# Side-chain replacements in a minibinder against an SMI1/KNR4 family protein

The target was an SMI1/KNR4 family protein.

Target sequence: MTDFIKKDCTLDHQLIRDRNFAARIFPEFPSEEEIALVAARIGAGEIDFAAYEFGQPPRHFASQPVGPMLDALFENSPYGLLVHFSGHDLWIWAPEDHEYLVVFGDSNLVQAIERSDIFSYSFADYLGSGALSQATVTHLRGMASNYTIG

Starting binder: GIPPEYRKKLDEIKRELEELLKSLRESEFTPENKKIKANEYMEKLLPIKNRLWDVFKEALKEGVTGEEFKKMQRELIKKVVSIGKMLIMKGLQN

Predicted structure:
């Protein structure tokens, strides 16, 4: 399996481009409800995921129905999480720091998620809210530059 | 059950989150102060979140997996996420 996550636990935006995939950045850590809504929107009945810690091999969790899998996913919330909607070319990357998430994969699926009301607010509204320090806003603008693809 | 050491840490974190949420709900956000207050509350939330994450990492490495622990873990993560989203929305409201 091609691993979209580099050894430094960052999402490989060049590999996303090389696969002709799309990517969109969204605020914060994905809630249980947001993941379930993405699955429902694209017709996925199962998810699988991998948990990432710097300096360790990733830990993989085999495909299961969405409901039971959400418990295992949230037990691993202190780690970077690469969520895959089984049988579909759609993933969510949520890095350990929980400052953003990236939805990436098939451009039609990514666009469907982008057009939905699944996430509470846009990335632009998140950065403009005032809640984040200026250093964090500057950092996250750089991440948006990397993870707005297609 | 939850091992007593972890229960003590998690109970303290839960109380801090509940106090922060109460303070947040009682605080008045105005057009003039909303972004400043959103940042002030976020800066209070982040250390609590970091301590919670550290407890969960430690417990996971020690093999703590009981159903009561998992339930508390899920409850506290949801509370942290909910407060964070509330702060973003408060900073944005007109």
């Amino acid at each position: 399996m091609t691993d979209f996550i580099k050894k430094d636990c960052t999402l490989d935006h060049q590999l996303i481009r090389d696969r002709n995939f799309a990517a969109r950045i969204f605020p914060e850590f994905p809630s249980e409800e947001e993941i379930a809504l993405v699955a429902a929107r694209i017709g996925a009945g199962e998810i699988d995921f991998a948990a990432y810690e710097f300096g360790q091999p990733p830990r993989h969790f085999a495909s299961q129905p969405v409901g039971p899998m959400l418990d295992a996913l949230f037990e691993n919330s202190p780690y970077g999480l690469l969520v895959h909607f089984s049988g579909h070319d759609l993933w969510i990357w949520a890095p350990e720091d929980h400052e953003y998430l990236v939805v990436f994969g098939d451009s039609n699926l990514v666009q469907a998620i982008e057009r939905s009301d699944i996430f509470s607010y846009s990335f632009a509204d998140y950065l403009g809210s005032g809640a984040l320090s200026q250093a964090t806003v500057t950092h996250l603008r750089g991440m948006a530059s990397n993870y707005t693809i297609g | 059950g939850i091992p007593p050491e972890y229960r003590k840490k998690l109970d303290e974190i839960k109380r801090e989150l509940e106090e922060l949420l109460k303070s947040l709900r009682e605080s008045e956000f105005t057009p003039e102060n909303k972004k400043i207050k959103a940042n002030e509350y976020m800066e209070k939330l982040l250390p609590i979140k970091n301590r919670l994450w550290d407890v969960f990492k430690e417990a996971l490495k020690e093999g703590v997996t009981g159903e009561e622990f998992k339930k508390m873990q899920r409850e506290l993560i949801k509370k942290v996420v909910s407060i964070g989203k509330m702060l973003i929305m408060k900073g944005l409201q007109n």

All structures and binding effects described here were predicted by computation, not measured.

## 1. K49L/K85Y

In the starting binder, which served as the first working design, K49 on helix 2 lay against target H98, and K85 on helix 3 formed a salt bridge with target E34. Replacing them with leucine and tyrosine was predicted to weaken binding greatly. The mutant could not be placed reliably on the target and was dropped. Losing positive charge may have hurt against this acidic surface, but neither replacement was tested alone.

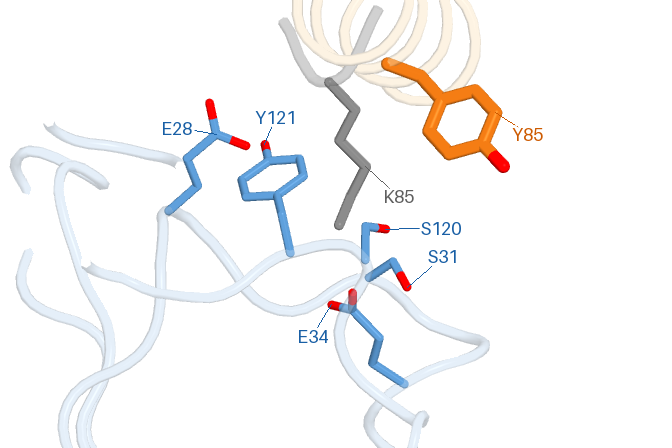
K85Y laid onto the earlier design's pose near target E34, S120 and Y121, with the old side chain gray, the new one orange and target residues blue. Each close-up shows one of several predicted models, with close polar atoms joined by dashes; the text goes by what most predictions agree on, which may be fewer bonds.

## 2. I88V/L92P

Near the end of binder helix 3, I88 touched target Y121, Y126 and S129, while L92 touched target D125 and S129. Computed binding fell steeply with valine and proline in their places, so the working design stood. No trustworthy bound arrangement emerged. Proline was the likelier culprit, since it lacks the backbone hydrogen that helps hold a helix together, though the pair did not isolate it.

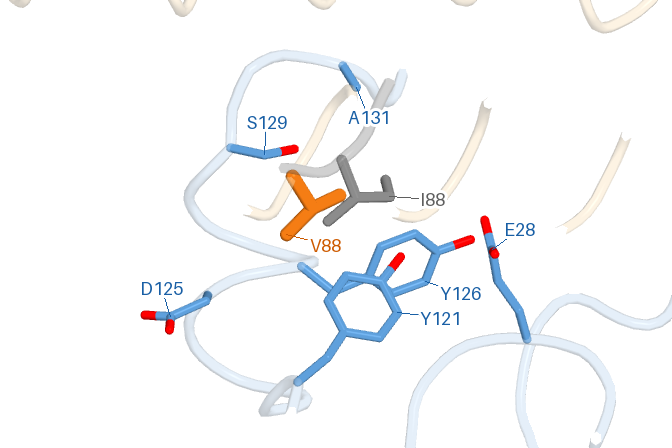
I88V beside target Y121, Y126 and S129.

## 3. K57M

K57 on binder helix 2 rested on target P78 and paired with the charge of target E96. Methionine, similarly long but uncharged, left the modelled interaction about as strong and was not kept. It lost the salt bridge but touched target Y79 as well as P78, so nonpolar contact may have made up the difference.

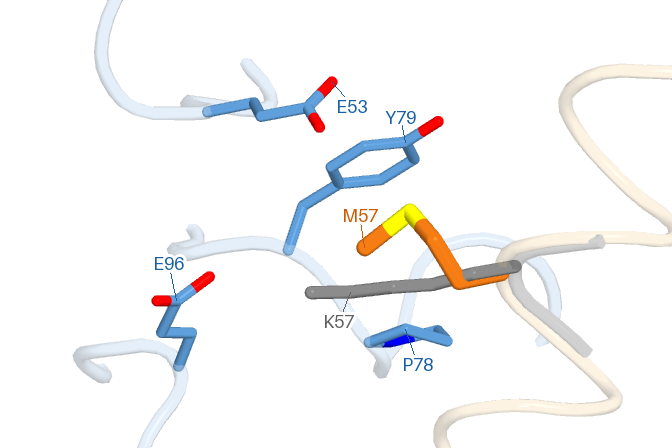
K57M with target P78, Y79 and E96.

## 4. K61L

One turn along the same helix, binder K61 formed a salt bridge with target E53. The leucine mutant was roughly equal by the score, and lysine stayed. Leucine gave up the bridge and only grazed target Y79. That charge pair probably contributed little, as is common when water competes for both partners.

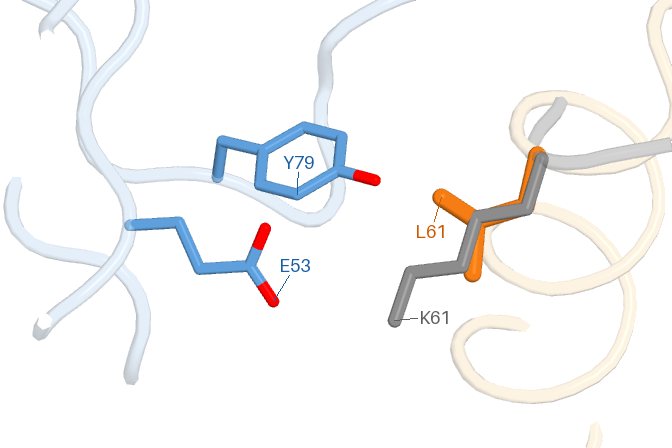
K61L near target E53 and Y79.

## 5. I88H

Histidine replaced binder I88, which sat among target Y121, Y126 and S129. Computed binding hardly moved, and the replacement was not adopted. The ring kept those neighbors, reached target A131 and L132, and hydrogen-bonded to target S129. The cost of taking a polar group out of water may have cancelled these gains: a longer contact list need not mean a better design.

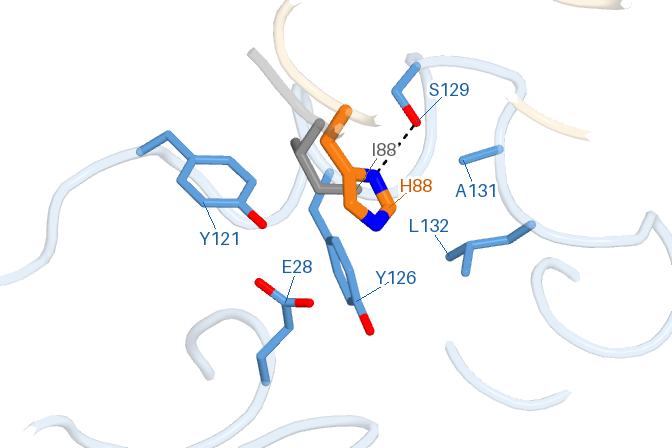
I88H among target Y121, Y126, S129, A131 and L132.

## 6. A38Q

The small A38 on binder helix 2 sat against target A131, a loop residue. With glutamine there, the mutant was far less likely to bind, by the model, and was discarded. Its position on the target was too uncertain to read contacts from. Plausibly, the helix approached this loop too closely to leave room for a long side chain.

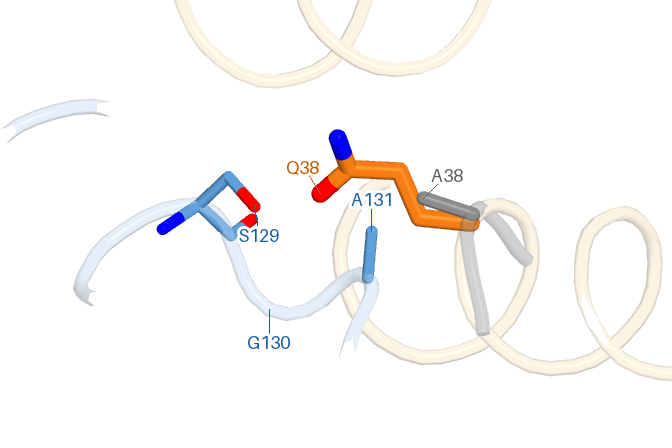
A38Q next to target S129, G130 and A131.

## 7. K35Y/R74P

Binder K35, on helix 2, hydrogen-bonded to the backbone of target G128 and lay along target S129 and G130. Binder R74, on helix 3, formed salt bridges with target E32 and D71. The modelled interaction became much weaker when both were replaced, and neither change was kept.

Tyrosine preserved the packing but not the hydrogen bond. Proline lost the bridges and merely brushed target F74, although binder F56 gained contact with target P78. Lost polar contacts and a proline-strained helix could each have contributed.

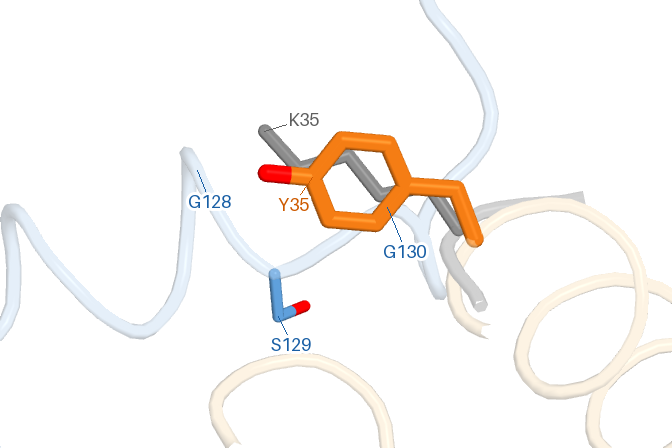
K35Y alongside target G128, S129 and G130.

## 8. L92A

This mutant trimmed binder L92, which leaned on target D125 and S129, to alanine. It proved far inferior by the score, so leucine remained. Alanine still touched both residues. Elsewhere, binder K85 gained contact with target Y121, and binder Q73 lost its hydrogen bond to the backbone of target E75. Because alanine suits helices well, reduced coverage of the target seemed a likelier cause than a damaged backbone.

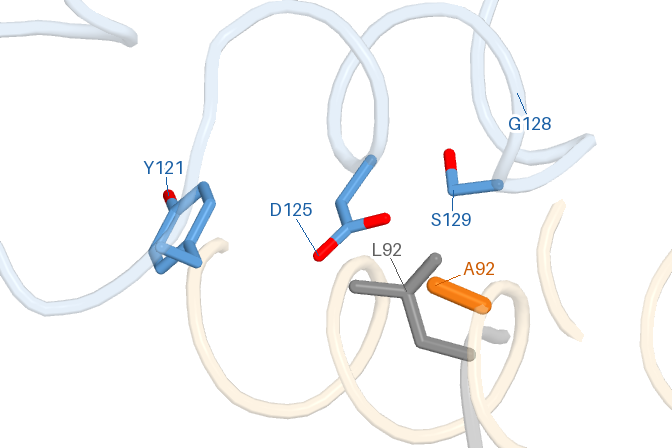
L92A facing target D125 and S129.

## 9. N39Y/K70H

N39 on binder helix 2 touched target A131 and hydrogen-bonded to its backbone, while K70 on helix 3 lay against target E75 in a salt bridge. Together, the replacements were predicted to weaken binding sharply, and the working design was unchanged.

Tyrosine shifted to target L132 and S133 without the backbone bond. Histidine stayed on target E75 but traded the salt bridge for a hydrogen bond. A poorer fit at the target's A131 loop was one plausible cause, though the two effects could not be separated.

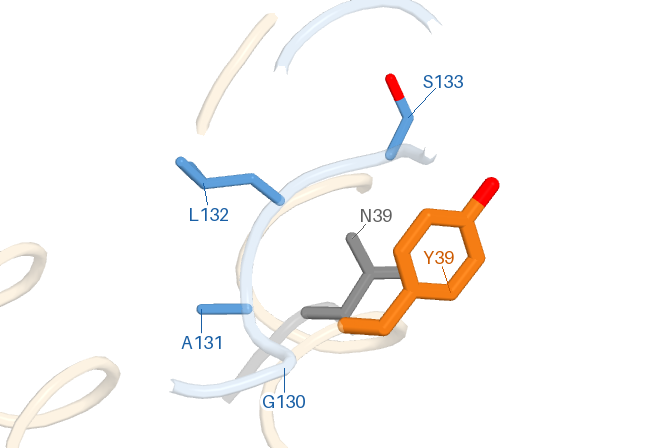
N39Y by target A131, L132 and S133.

## 10. V81K/I88V

On binder helix 3, V81 scarcely reached target F29, and I88 contacted target Y121, Y126 and S129. Computed binding went up with lysine at 81 and valine at 88, and this mutant became the working design.

Lysine lay along target F29 and S31, hydrogen-bonded to the F29 backbone and formed a salt bridge with target E34. Valine kept isoleucine's partners. Binder M42 and W53 gained contact with target L132 and F29, respectively, and binder K49 bonded to the backbone of target H98. Meanwhile, binder K85 lost its bridge to target E34, and binder Q73 its bond to the target E75 backbone. Lysine's reach and charge offered a plausible explanation, but the gain belonged to the pair.

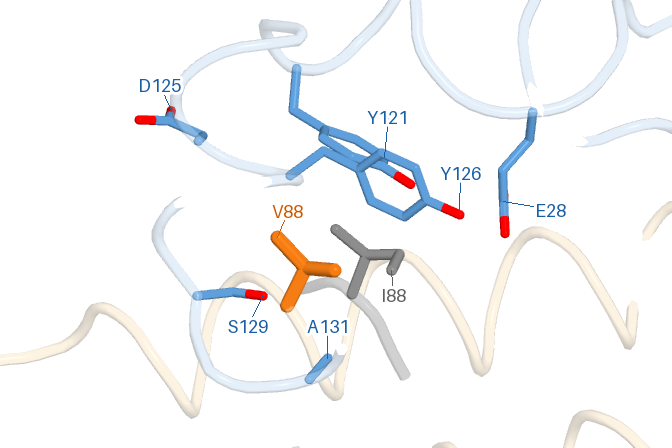
I88V with target Y121, D125, Y126 and S129.

## 11. Q73V

In the new working design, Q73 on helix 3 only skimmed target F74, E75 and S77. Valine was predicted to strengthen binding and was carried forward with V81K/I88V.

It settled against target F74, as did binder F56 and K70, and F56 also met target P78. Binder L60 lost contact with target Y79, and binder I77 with target F74. Swapping a loosely engaged polar group for a compact nonpolar one probably improved the fit around the target's aromatic ring.

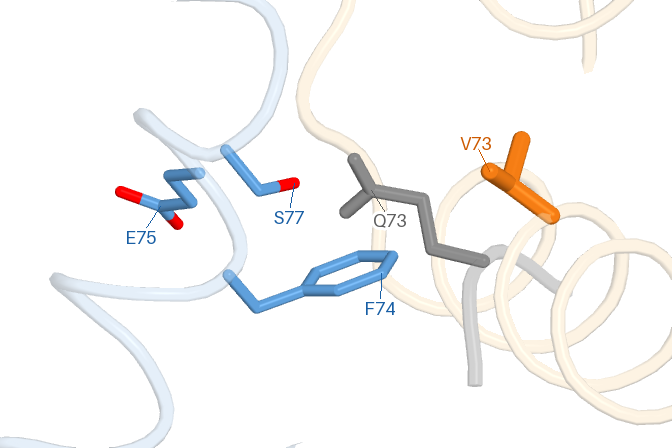
Q73V near target F74, E75 and S77.

## 12. V73L/R74W

Binder V73 and R74 both touched target F74, and the arginine also bridged to target E32 and D71. The modelled interaction got weaker with leucine and tryptophan, so both were rejected.

Leucine made only marginal contact with target F74. Tryptophan lay against target S31, E32 and F74 and hydrogen-bonded to E32, but could form no salt bridges. Bridges from binder K49 to target E28 and from binder K70 to target D71 also disappeared, as did a close approach of like charges between binder E67 and target D71. Lost charge pairing, looser packing at 73, or both may have been responsible.

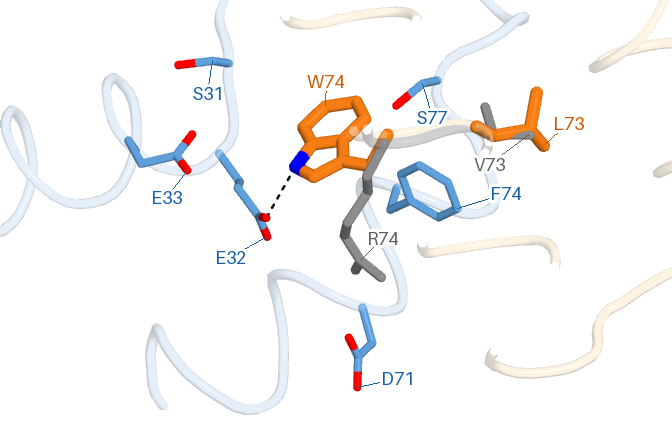
V73L/R74W with target S31, E32, D71 and F74.

## 13. W53F

W53 on binder helix 2 nestled among target F29, S77, P78 and H98. The phenylalanine mutant was about as likely to bind, by the model, and tryptophan was retained. The smaller ring reached the same residues, suggesting that either aromatic group could serve. Binder K49 gained packing against target H98 but lost its bridge to target E28, and binder K81 no longer touched target S31.

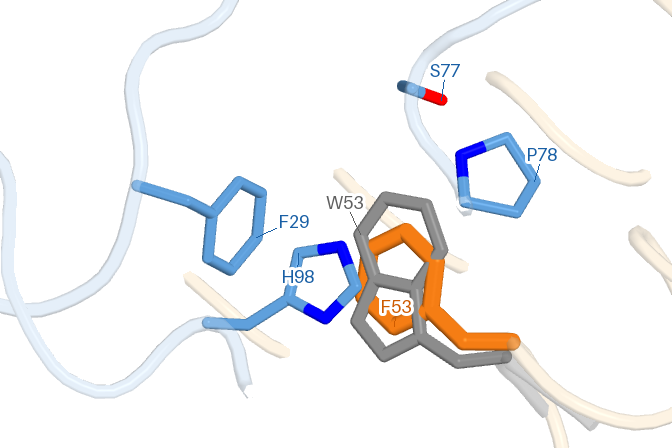
W53F amid target F29, S77, P78 and H98.

## 14. K81V/V88Y

Binder K81, which engaged target F29, S31 and E34, returned to valine. Binder V88, which touched target Y121, D125, Y126 and S129, became tyrosine. Computed binding went down markedly, and the working design held.

Neither new residue kept a consistent contact. Binder K35, K49 and K85 also lost interactions with target S129, H98 and S120, respectively. Tyrosine may have been too bulky for its site, compounding the removal of lysine's contacts, though their shares were unresolved.

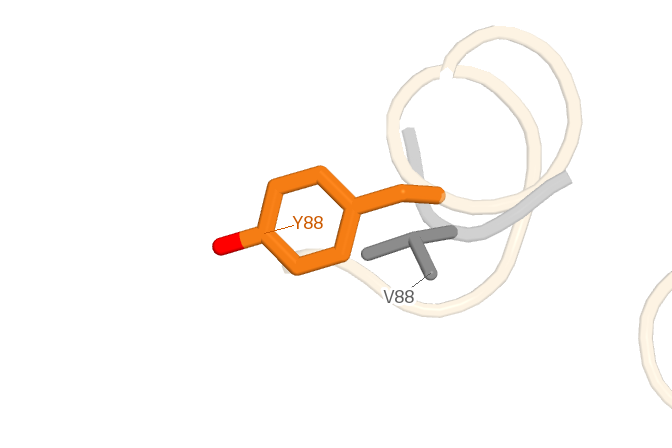
V88Y with the old binder laid onto the new pose, where no target residue was near enough to draw.

## 15. K70Y/L92K

Binder K70 bridged to target D71 and E75 and lay against target F74 and E75, while binder L92 covered target D125 and S129. By the score, this mutant was about level with the working design, which stayed in place.

Tyrosine kept the packing without the bridges, and the new lysine touched target D125 and paired with its charge. Binder I77 regained target F74, and binder E67 was no longer close to target D71. Gains and losses may have balanced, or both positions may simply have tolerated these side chains.

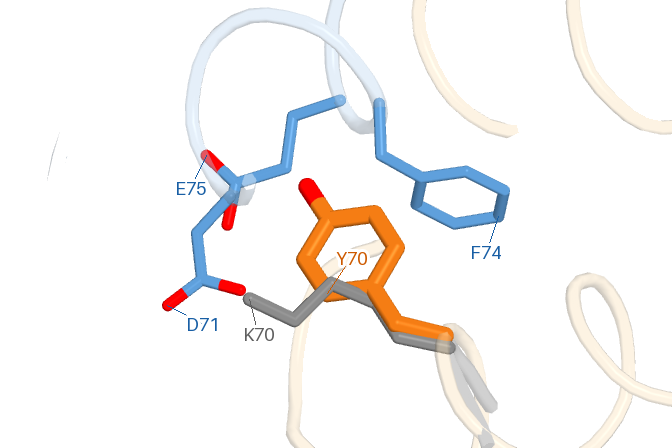
K70Y beside target D71, F74 and E75.

## The final design and what the predictions favored

The best design was mutant 11, carrying Q73V/V81K/I88V. It was far superior to the start by the score, and its interface was predicted with confidence.

Final sequence: GIPPEYRKKLDEIKRELEELLKSLRESEFTPENKKIKANEYMEKLLPIKNRLWDVFKEALKEGVTGEEFKKMVRELIKKVKSIGKMLVMKGLQN

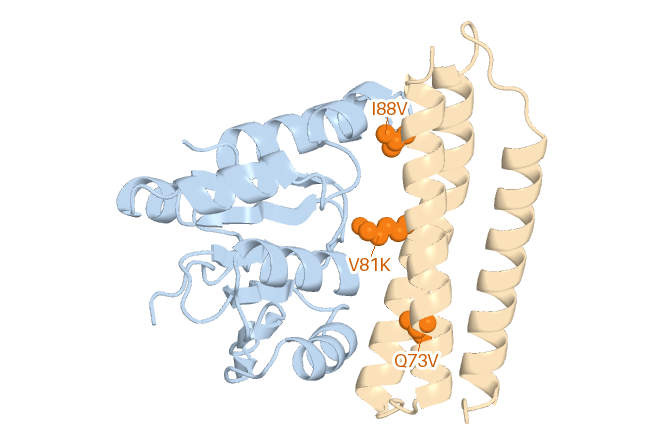
The whole final complex, with the target pale blue, the binder pale orange and the Q73V/V81K/I88V side chains as orange spheres.

The predictions favored a nonpolar center flanked by positive charges. In the center, an aromatic residue at binder position 53 and a compact valine at 73, together with binder F56 and I77, covered target F29, F74 and P78. Around it, binder K81 reached target E34 and the F29 backbone, binder R74 met target E32 and D71, and binder K49 met target E28. Support for these charges came only from paired replacements, and not every bridge mattered: binder K57 and K61 could each be replaced with little predicted effect.

Along target Y121 to A131, the model favored close fit: a small alanine at binder position 38, backbone hydrogen bonds from binder K35 and N39, a modestly sized residue such as valine at 88, and a side chain longer than alanine at 92. The predictions argued most directly against glutamine at 38 and alanine at 92. Paired replacements also cautioned against proline in helix 3, tyrosine at 35, 39, 85 or 88, and removing the positive charges at 49, 74 and 81.